Side-chain changes in a minibinder against an archaeal DUF3850 protein

The surface covered by the binder combined an exposed strand edge, a largely nonpolar patch beside a helix, and a loop leading into acidic residues. It belonged to a DUF3850 domain-containing protein from a Candidatus Woesearchaeota archaeon, and the 79-residue minibinder met it with its second and third helices. All structures and outcomes described here were computed, and none was tested experimentally.

Target sequence: MFDVRYKGLRIEITLAACRESMSENIDLNDVVEILEDGYDCGTGKRKKGIVERCLRKGNKVFKTVVAQTSVRYLDGFQEDVWRLIHVGKFTYSRKHKRRE

Starting binder sequence: NEFSEEEMFRLIEIFAGPEGRQEMVELFERLLEAFKENGEHDDEEIREFERMIYNTMWYLFSFFRRMRKLLERLRKRKR

Structure prediction before any mutation:
């Protein structure tokens, strides 16, 4: 469905984030799931309007970073959206920092 | 009148398969370049066209990827 929303705002993507999404095989539905069901995993020093969410699924952690921004269309209409900045996944591992 | 599973998997490979989605990215990049080179477009027009292209591609990728998951579940249930 082309009108998928998070907290009432549409999610849009740029080329860079689109390439990440396709490379990592993480689609729009996964992004919404991470945003809705995940946990805050930012450093706490993020800029205003930026949301970082993570979701653990098995031995992987999925992460998305979105920024609330305004889009102005050619007809003058203006809309607030979530712009997908980054999406990725990494293998979860209990930290056995070695050795040390 | 019968479900064409083969046709659906062909579409899935085009939009969501590893080779297909790379080709789609390259095709859409060329389409954007052609739009920039054809006509006198200002920065806002180019930005709007770029937004339309990449969001459309991403939504199609997402739709067909979900469709693949559904079809794979139906195969496991022997239907």
């Amino acid at each position: 469905m082309f009108d998928v929303r998070y907290k009432g705002l549409r999610i849009e993507i740029t080329l860079a984030a689109c390439r990440e999404s396709m490379s990592e095989n993480i689609d729009l539905n996964d992004v919404v799931e991470i945003l809705e069901d995940g946990y805050d995993c930012g450093t706490g020093k993020r800029k205003k309007g930026i949301v970082e969410r993570c979701l653990r699924k098995g031995n992987k952690v999925f992460k998305t970073v979105v920024a609330q921004t305004s889009v102005r269309y050619l007809d003058g209409f203006q809309e607030d959206v979530w712009r997908l900045i980054h999406v990725g996944k990494f293998t979860y591992s209990r930290k056995h920092k070695r050795r040390e | 009148n019968e479900f064409s599973e083969e046709e659906m998997f062909r579409l899935i490979e085009i939009f969501a398969g590893p080779e297909g989605r790379q080709e789609m990215v390259e095709l859409f990049e060329r389409l954007l370049e052609a739009f920039k080179e054809n006509g006198e477009h200002d920065d806002e027009e180019i930005r709007e066209f770029e937004r339309m292209i990449y969001n459309t591609m991403w939504y199609l990728f997402s739709f067909f990827r979900r469709m693949r998951k559904l079809l794979e579940r139906l195969r496991k249930r022997k239907r």

Each trial made one or two swaps in the reference, meaning the best binder up to that point, and was judged against it.

The first trial combined Tyr59Phe and Lys69Asn in the third helix. Tyr59 had touched target Met1, Phe2 and Leu28 and hydrogen-bonded to the backbone of target Ile11, while Lys69 had grazed target Asp30. The pair was expected to reduce affinity. Phe59 only brushed target Met1, and Asn69 made no lasting contact. Loss of the hydroxyl that bound the strand edge was a plausible cause, although the swaps were not separated.

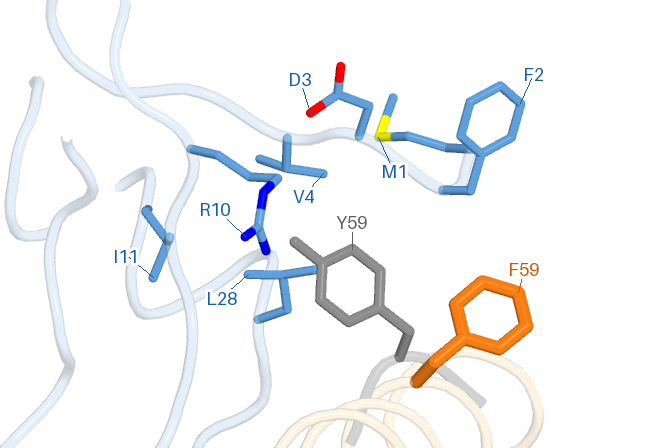
Tyr59Phe near target Met1, Phe2, Ile11 and Leu28, with the old side chain gray, the new one orange and target residues blue. These views use one predicted model apiece and draw its polar contacts as dashes; the text counts only contacts that most of the models share.

Leu60Met and Arg65Gly came next. Leu60 had no regular partner on the target, whereas Arg65 hydrogen-bonded to target Asn25 and formed salt bridges with target Asp27 and Asp30. The combination was computed to be strongly unfavorable. The binder could not be placed reliably, leaving no contacts to interpret, but glycine may have both removed a polar anchor and loosened the helix.

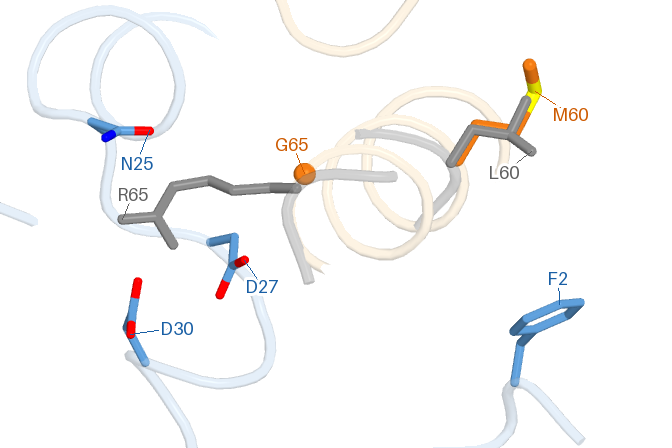
Arg65Gly and Leu60Met with target Phe2, Asn25, Asp27 and Asp30.

Arg65Ile altered that same network of hydrogen bonds and salt bridges by itself. A reduction in affinity was predicted. Ile65 retained only a contact with target Asp27, suggesting that this acidic region needed the reach and positive charge of arginine.

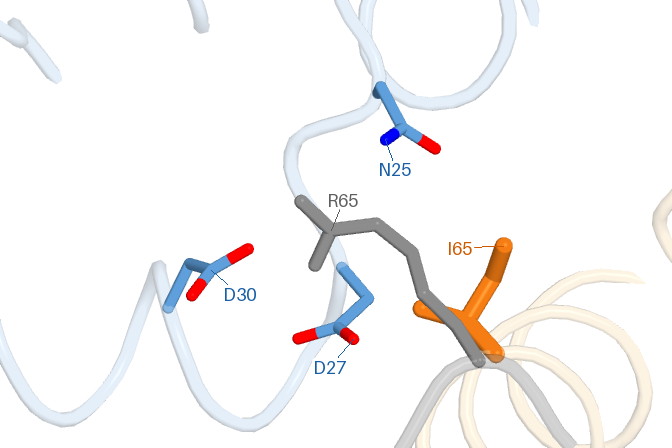
Arg65Ile beside target Asn25, Asp27 and Asp30.

Met57Leu changed a third-helix residue that rested against target Met22. The swap was expected to enhance affinity and entered the reference. Leu57 kept the contact, and binder Glu44 gained a salt bridge to target Arg72 some distance away. Leucine may have supplied similar nonpolar surface with less flexibility, though the local contacts did not explain the gain.

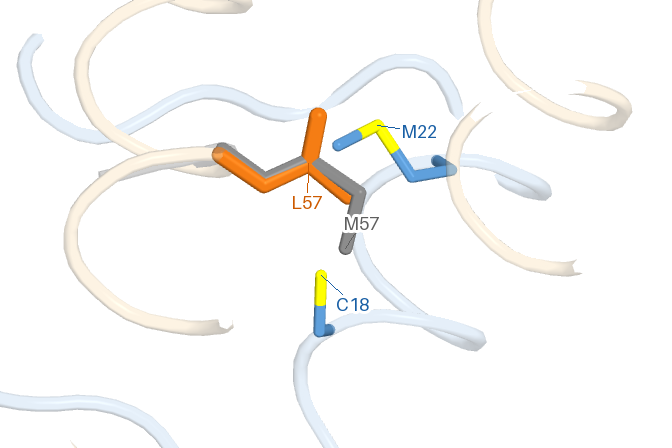
Met57Leu near target Cys18 and Met22.

The fifth trial paired Glu29Tyr, in the second helix, with Arg51Tyr, in the third. Glu29 had touched target Leu15 and formed a salt bridge with target Arg19; Arg51 had done likewise with target Val71 and Glu12, respectively. Predicted affinity fell sharply. Tyr29 had no persistent partner, and Tyr51 lay against target Arg83. Removing both salt bridges probably contributed, in unknown shares.

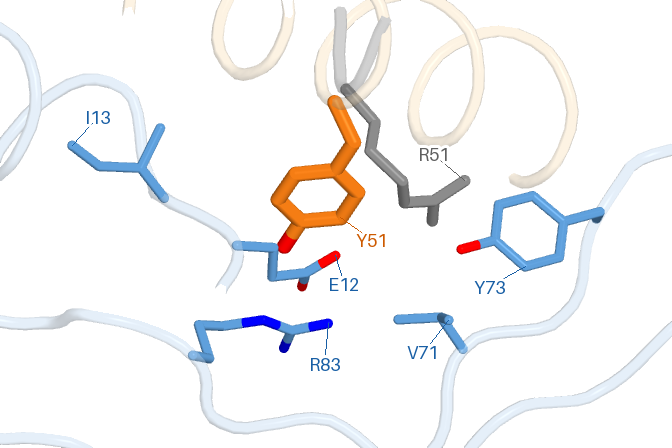
Arg51Tyr among target Glu12, Val71, Tyr73 and Arg83.

Glu29Gln then changed only the residue facing target Leu15 and Arg19. Expected affinity was essentially unchanged, and the reference kept glutamate. Gln29 hydrogen-bonded to target Arg19, so a neutral polar group of similar length could apparently stand in for the charge.

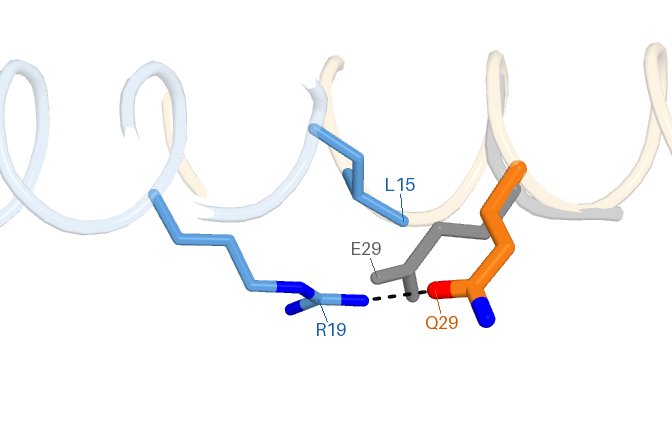
Glu29Gln facing target Leu15 and Arg19.

Glu29Arg was tried together with Phe61Leu. Glu29 had paired with target Arg19, and the Phe61 ring had covered target Met22, Asn25, Ile26 and Asp27. These swaps were computed to be highly unfavorable. Arg29 held no stable contact, Leu61 scarcely reached target Met22, and binder Arg21 lost its hold on target Met22 and Asn25. Repulsion between arginines, poorer coverage of the loop, or both could have been responsible.

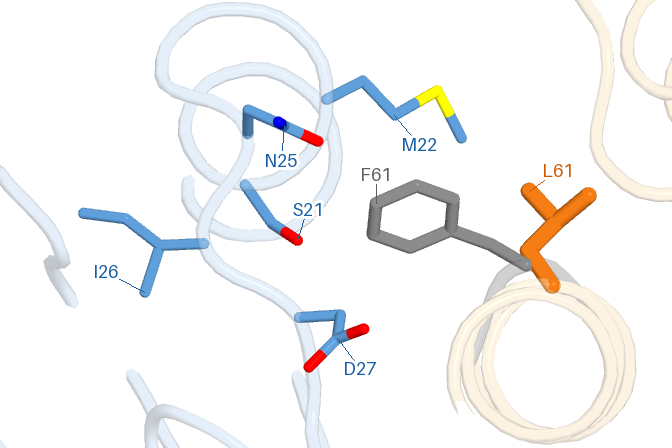
Phe61Leu beside target Met22, Asn25, Ile26 and Asp27.

In the eighth trial, Glu29Pro replaced the partner of target Arg19, and Phe63Asn replaced a ring in light contact with target Met1 and Phe2. Together they were expected to reduce affinity greatly. Pro29 did not engage the target, Asn63 skimmed target Phe2, and binder Leu57 and Trp58 lost contacts. Proline lacks the backbone hydrogen used in helical bonding and may have distorted the second helix, but its effect was not isolated.

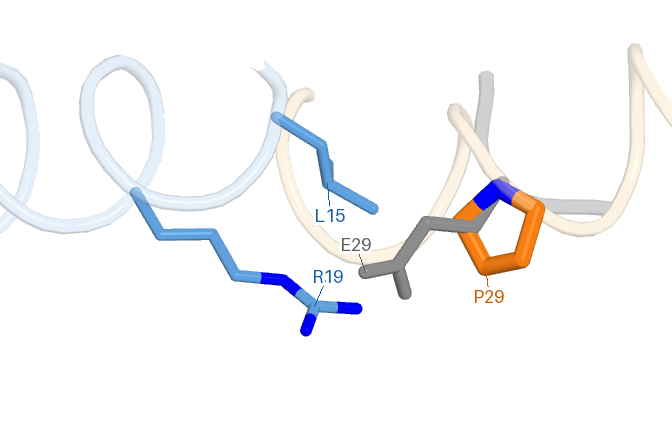
Glu29Pro with target Leu15 and Arg19.

Leu57Arg returned to the nonpolar contact with target Met22. The computed effect was strongly unfavorable. Arg57 still touched that methionine, but binder Arg21, Val25 and Glu29 all lost contacts. A long, charged side chain in a site suited to methionine or leucine may have disturbed the neighboring helix.

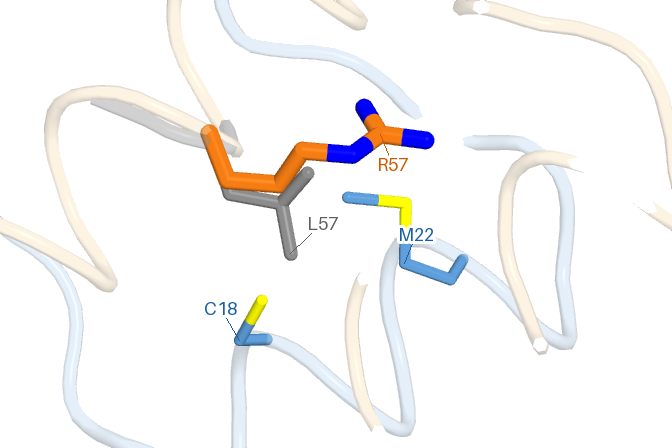
Leu57Arg near target Cys18 and Met22.

Arg21Leu and Tyr54Phe followed. Arg21, in the second helix, had touched target Met22 and Asn25 and hydrogen-bonded to the backbone of the former, while Tyr54 had leaned on target Leu15. Affinity was expected to decline. Leu21 and Phe54 still met target Met22 and Leu15, respectively, but the hydrogen bond was gone and binder Phe61 covered less of the loop. The missing bond offered one explanation, without excluding a role for the tyrosine hydroxyl.

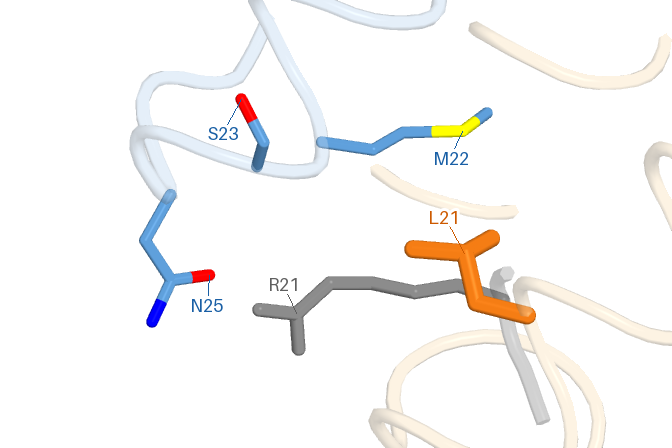
Arg21Leu alongside target Met22, Ser23 and Asn25.

Tyr54Val placed a small, branched side chain where the ring had touched target Leu15. It was computed to be favorable and was carried forward. Val54 reached target Ile13 and Cys18 as well as Leu15. The smaller residue thus touched more of the nonpolar patch, perhaps because it settled into a space that an aromatic ring could not enter.

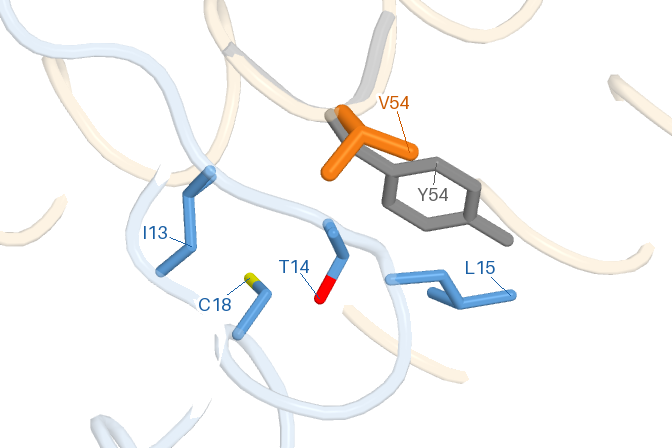
Tyr54Val among target Ile13, Thr14, Leu15 and Cys18.

Ser62Thr added a methyl group to a residue that lay against target Asp27 and Leu28 and hydrogen-bonded to the backbone of the latter. The swap was computed to be about neutral and was not retained. Thr62 reproduced these contacts, presumably because it preserved the hydroxyl.

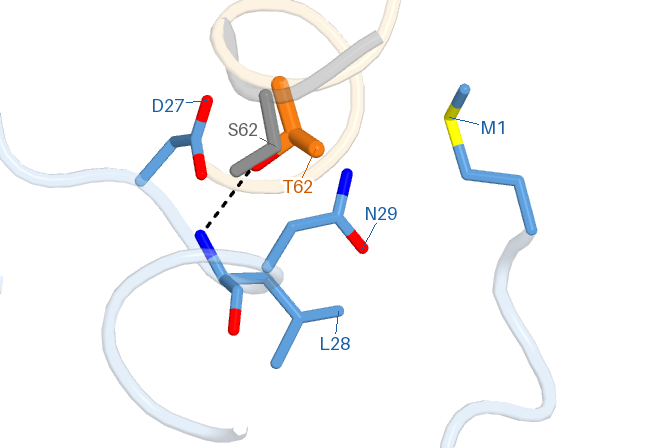
Ser62Thr near target Asp27, Leu28 and Asn29.

Early in the third helix, Glu48Asn shortened a side chain that touched target Leu74 and hydrogen-bonded to its backbone. Predicted affinity hardly moved, so glutamate stayed. Asn48 kept the contact without the bond, and binder Glu45 drew away from the same leucine. These peripheral interactions seemed to contribute little.

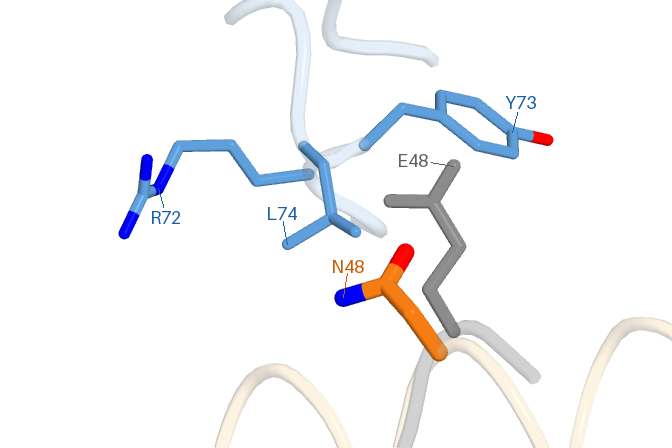
Glu48Asn beside target Arg72, Tyr73 and Leu74.

Tyr59Arg replaced the ring that met target Leu28 and bonded to the backbone of target Ile11. No appreciable change in affinity was expected, and the reference stood. Arg59 preserved the backbone bond despite approaching the like-charged target Arg10. Read alongside the first trial, this suggested that a hydrogen-bond donor mattered more here than an aromatic ring.

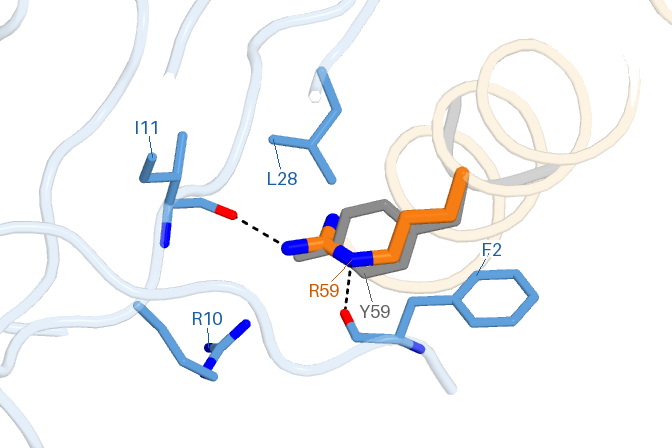
Tyr59Arg with target Phe2, Arg10, Ile11 and Leu28.

Phe61Gly removed the side chain spanning target Met22 and the loop from Asn25 to Asp27. A large reduction in affinity was predicted. Gly61 made no sustained contact, and binder Arg21 and Arg65 both lost hydrogen bonds to the target backbone. Because Arg21 had also let go in the variant containing Leu61, the ring probably helped to hold its polar neighbors in place.

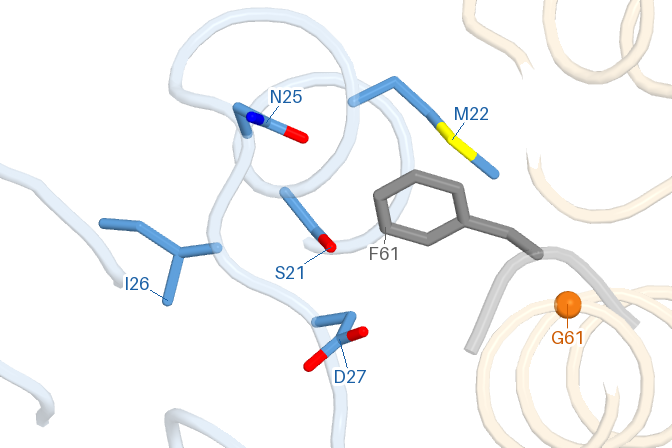
Phe61Gly opposite target Met22, Asn25, Ile26 and Asp27.

Val25Phe and Phe28Leu were made together in the second helix. Val25 had touched target Met22, while Phe28 had no consistent target contact. The pair was expected to enhance affinity, and both swaps joined the reference. Phe25 stretched across target Leu15, Cys18, Arg19 and Met22, and Leu28 just reached target Leu15. Wider coverage of the target helix was a likely benefit, although the smaller residue at position 28 may also have helped by making room.

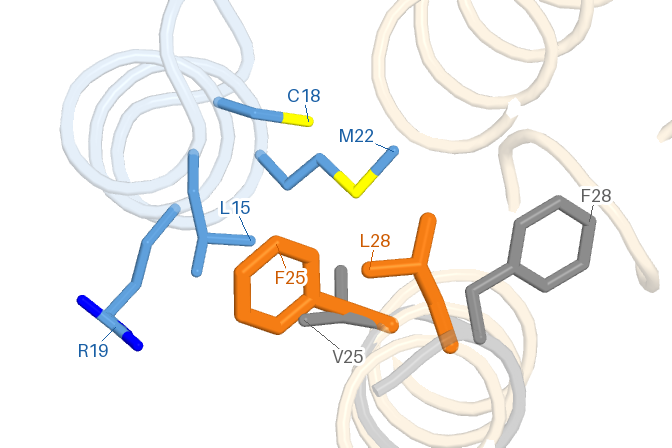
Val25Phe and Phe28Leu facing target Leu15, Cys18, Arg19 and Met22.

Glu50His changed a third-helix residue that only grazed target Leu15. It was computed to be unfavorable. His50 met that leucine more fully, yet binder Arg21, Phe61 and Arg65 each lost an interaction with target Asn25. The new contact may have shifted the binder at the expense of the distant loop.

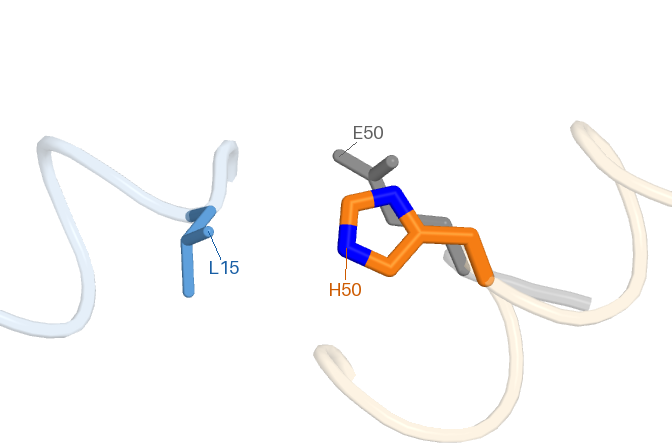
Glu50His next to target Leu15.

Glu29Asp and Glu50Ile altered the salt-bridge partner of target Arg19 and the glutamate at the edge of target Leu15. Expected affinity dropped steeply. Asp29 kept the bridge and Ile50 found no stable partner, while binder Phe25 left target Leu15 and the contacts of binder Arg21 were rearranged. The shorter acid may have pulled the second helix out of position, but losing Glu50 could also have mattered, as the preceding trial suggested.

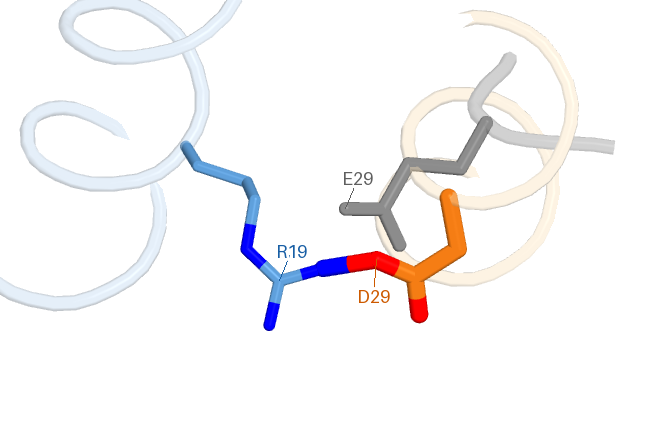
Glu29Asp near target Arg19, with the old binder laid onto the new pose.

Leu32Glu put an acid at a second-helix position that rested on target Leu15. The swap was computed to be very unfavorable. Glu32 made only faint contact with that leucine, and binder Leu57 separated from target Met22. The cost of taking a charged group out of water at a nonpolar site was the probable reason.

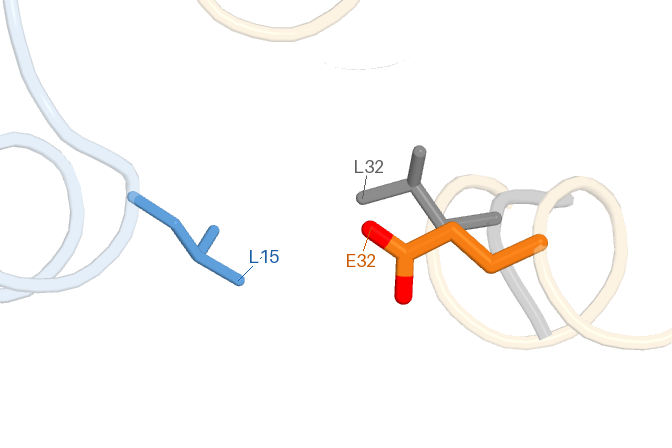
Leu32Glu beside target Leu15.

The best design overall was the reference from the sixteenth trial, carrying Val25Phe, Phe28Leu, Tyr54Val and Met57Leu. It was computed to be far more favorable than the starting binder, and its interface was predicted with confidence.

Final binder sequence: NEFSEEEMFRLIEIFAGPEGRQEMFELLERLLEAFKENGEHDDEEIREFERMIVNTLWYLFSFFRRMRKLLERLRKRKR

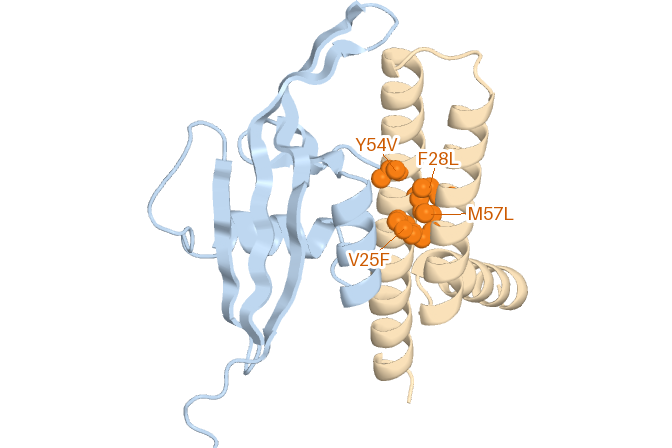
The whole final complex, with the target pale blue, the binder pale orange and the side chains that differ from the start as orange spheres.

Taken together, the predictions favored a closely fitted nonpolar center over target Leu15, Cys18 and Met22. On the binder, this meant phenylalanine at 25 accompanied by leucine at 28, a compact valine at 54, leucines at 32 and 57, and an aromatic ring at 61 extending to the loop. Binder Trp58 lay among target Ile11, Ile13, Cys18, Leu28 and Leu84 and hydrogen-bonded to target Ser21, while binder Asn55 bonded to the backbone of target Ile13. Neither was varied, so their importance was inferred from the structure alone.

Around this center, the predictions favored arginine at binder position 65 for target Asn25, Asp27 and Asp30, a hydrogen-bond donor at 59, a small hydroxyl-bearing residue at 62, and glutamate or glutamine at 29 for target Arg19. Keeping binder Arg21 and Arg51 was supported only by paired swaps, and position 48 tolerated a shorter, neutral residue. The changes predicted to be worth avoiding were glutamate at 32, arginine at 57, histidine at 50, and removal of the ring at 61 or the arginine at 65.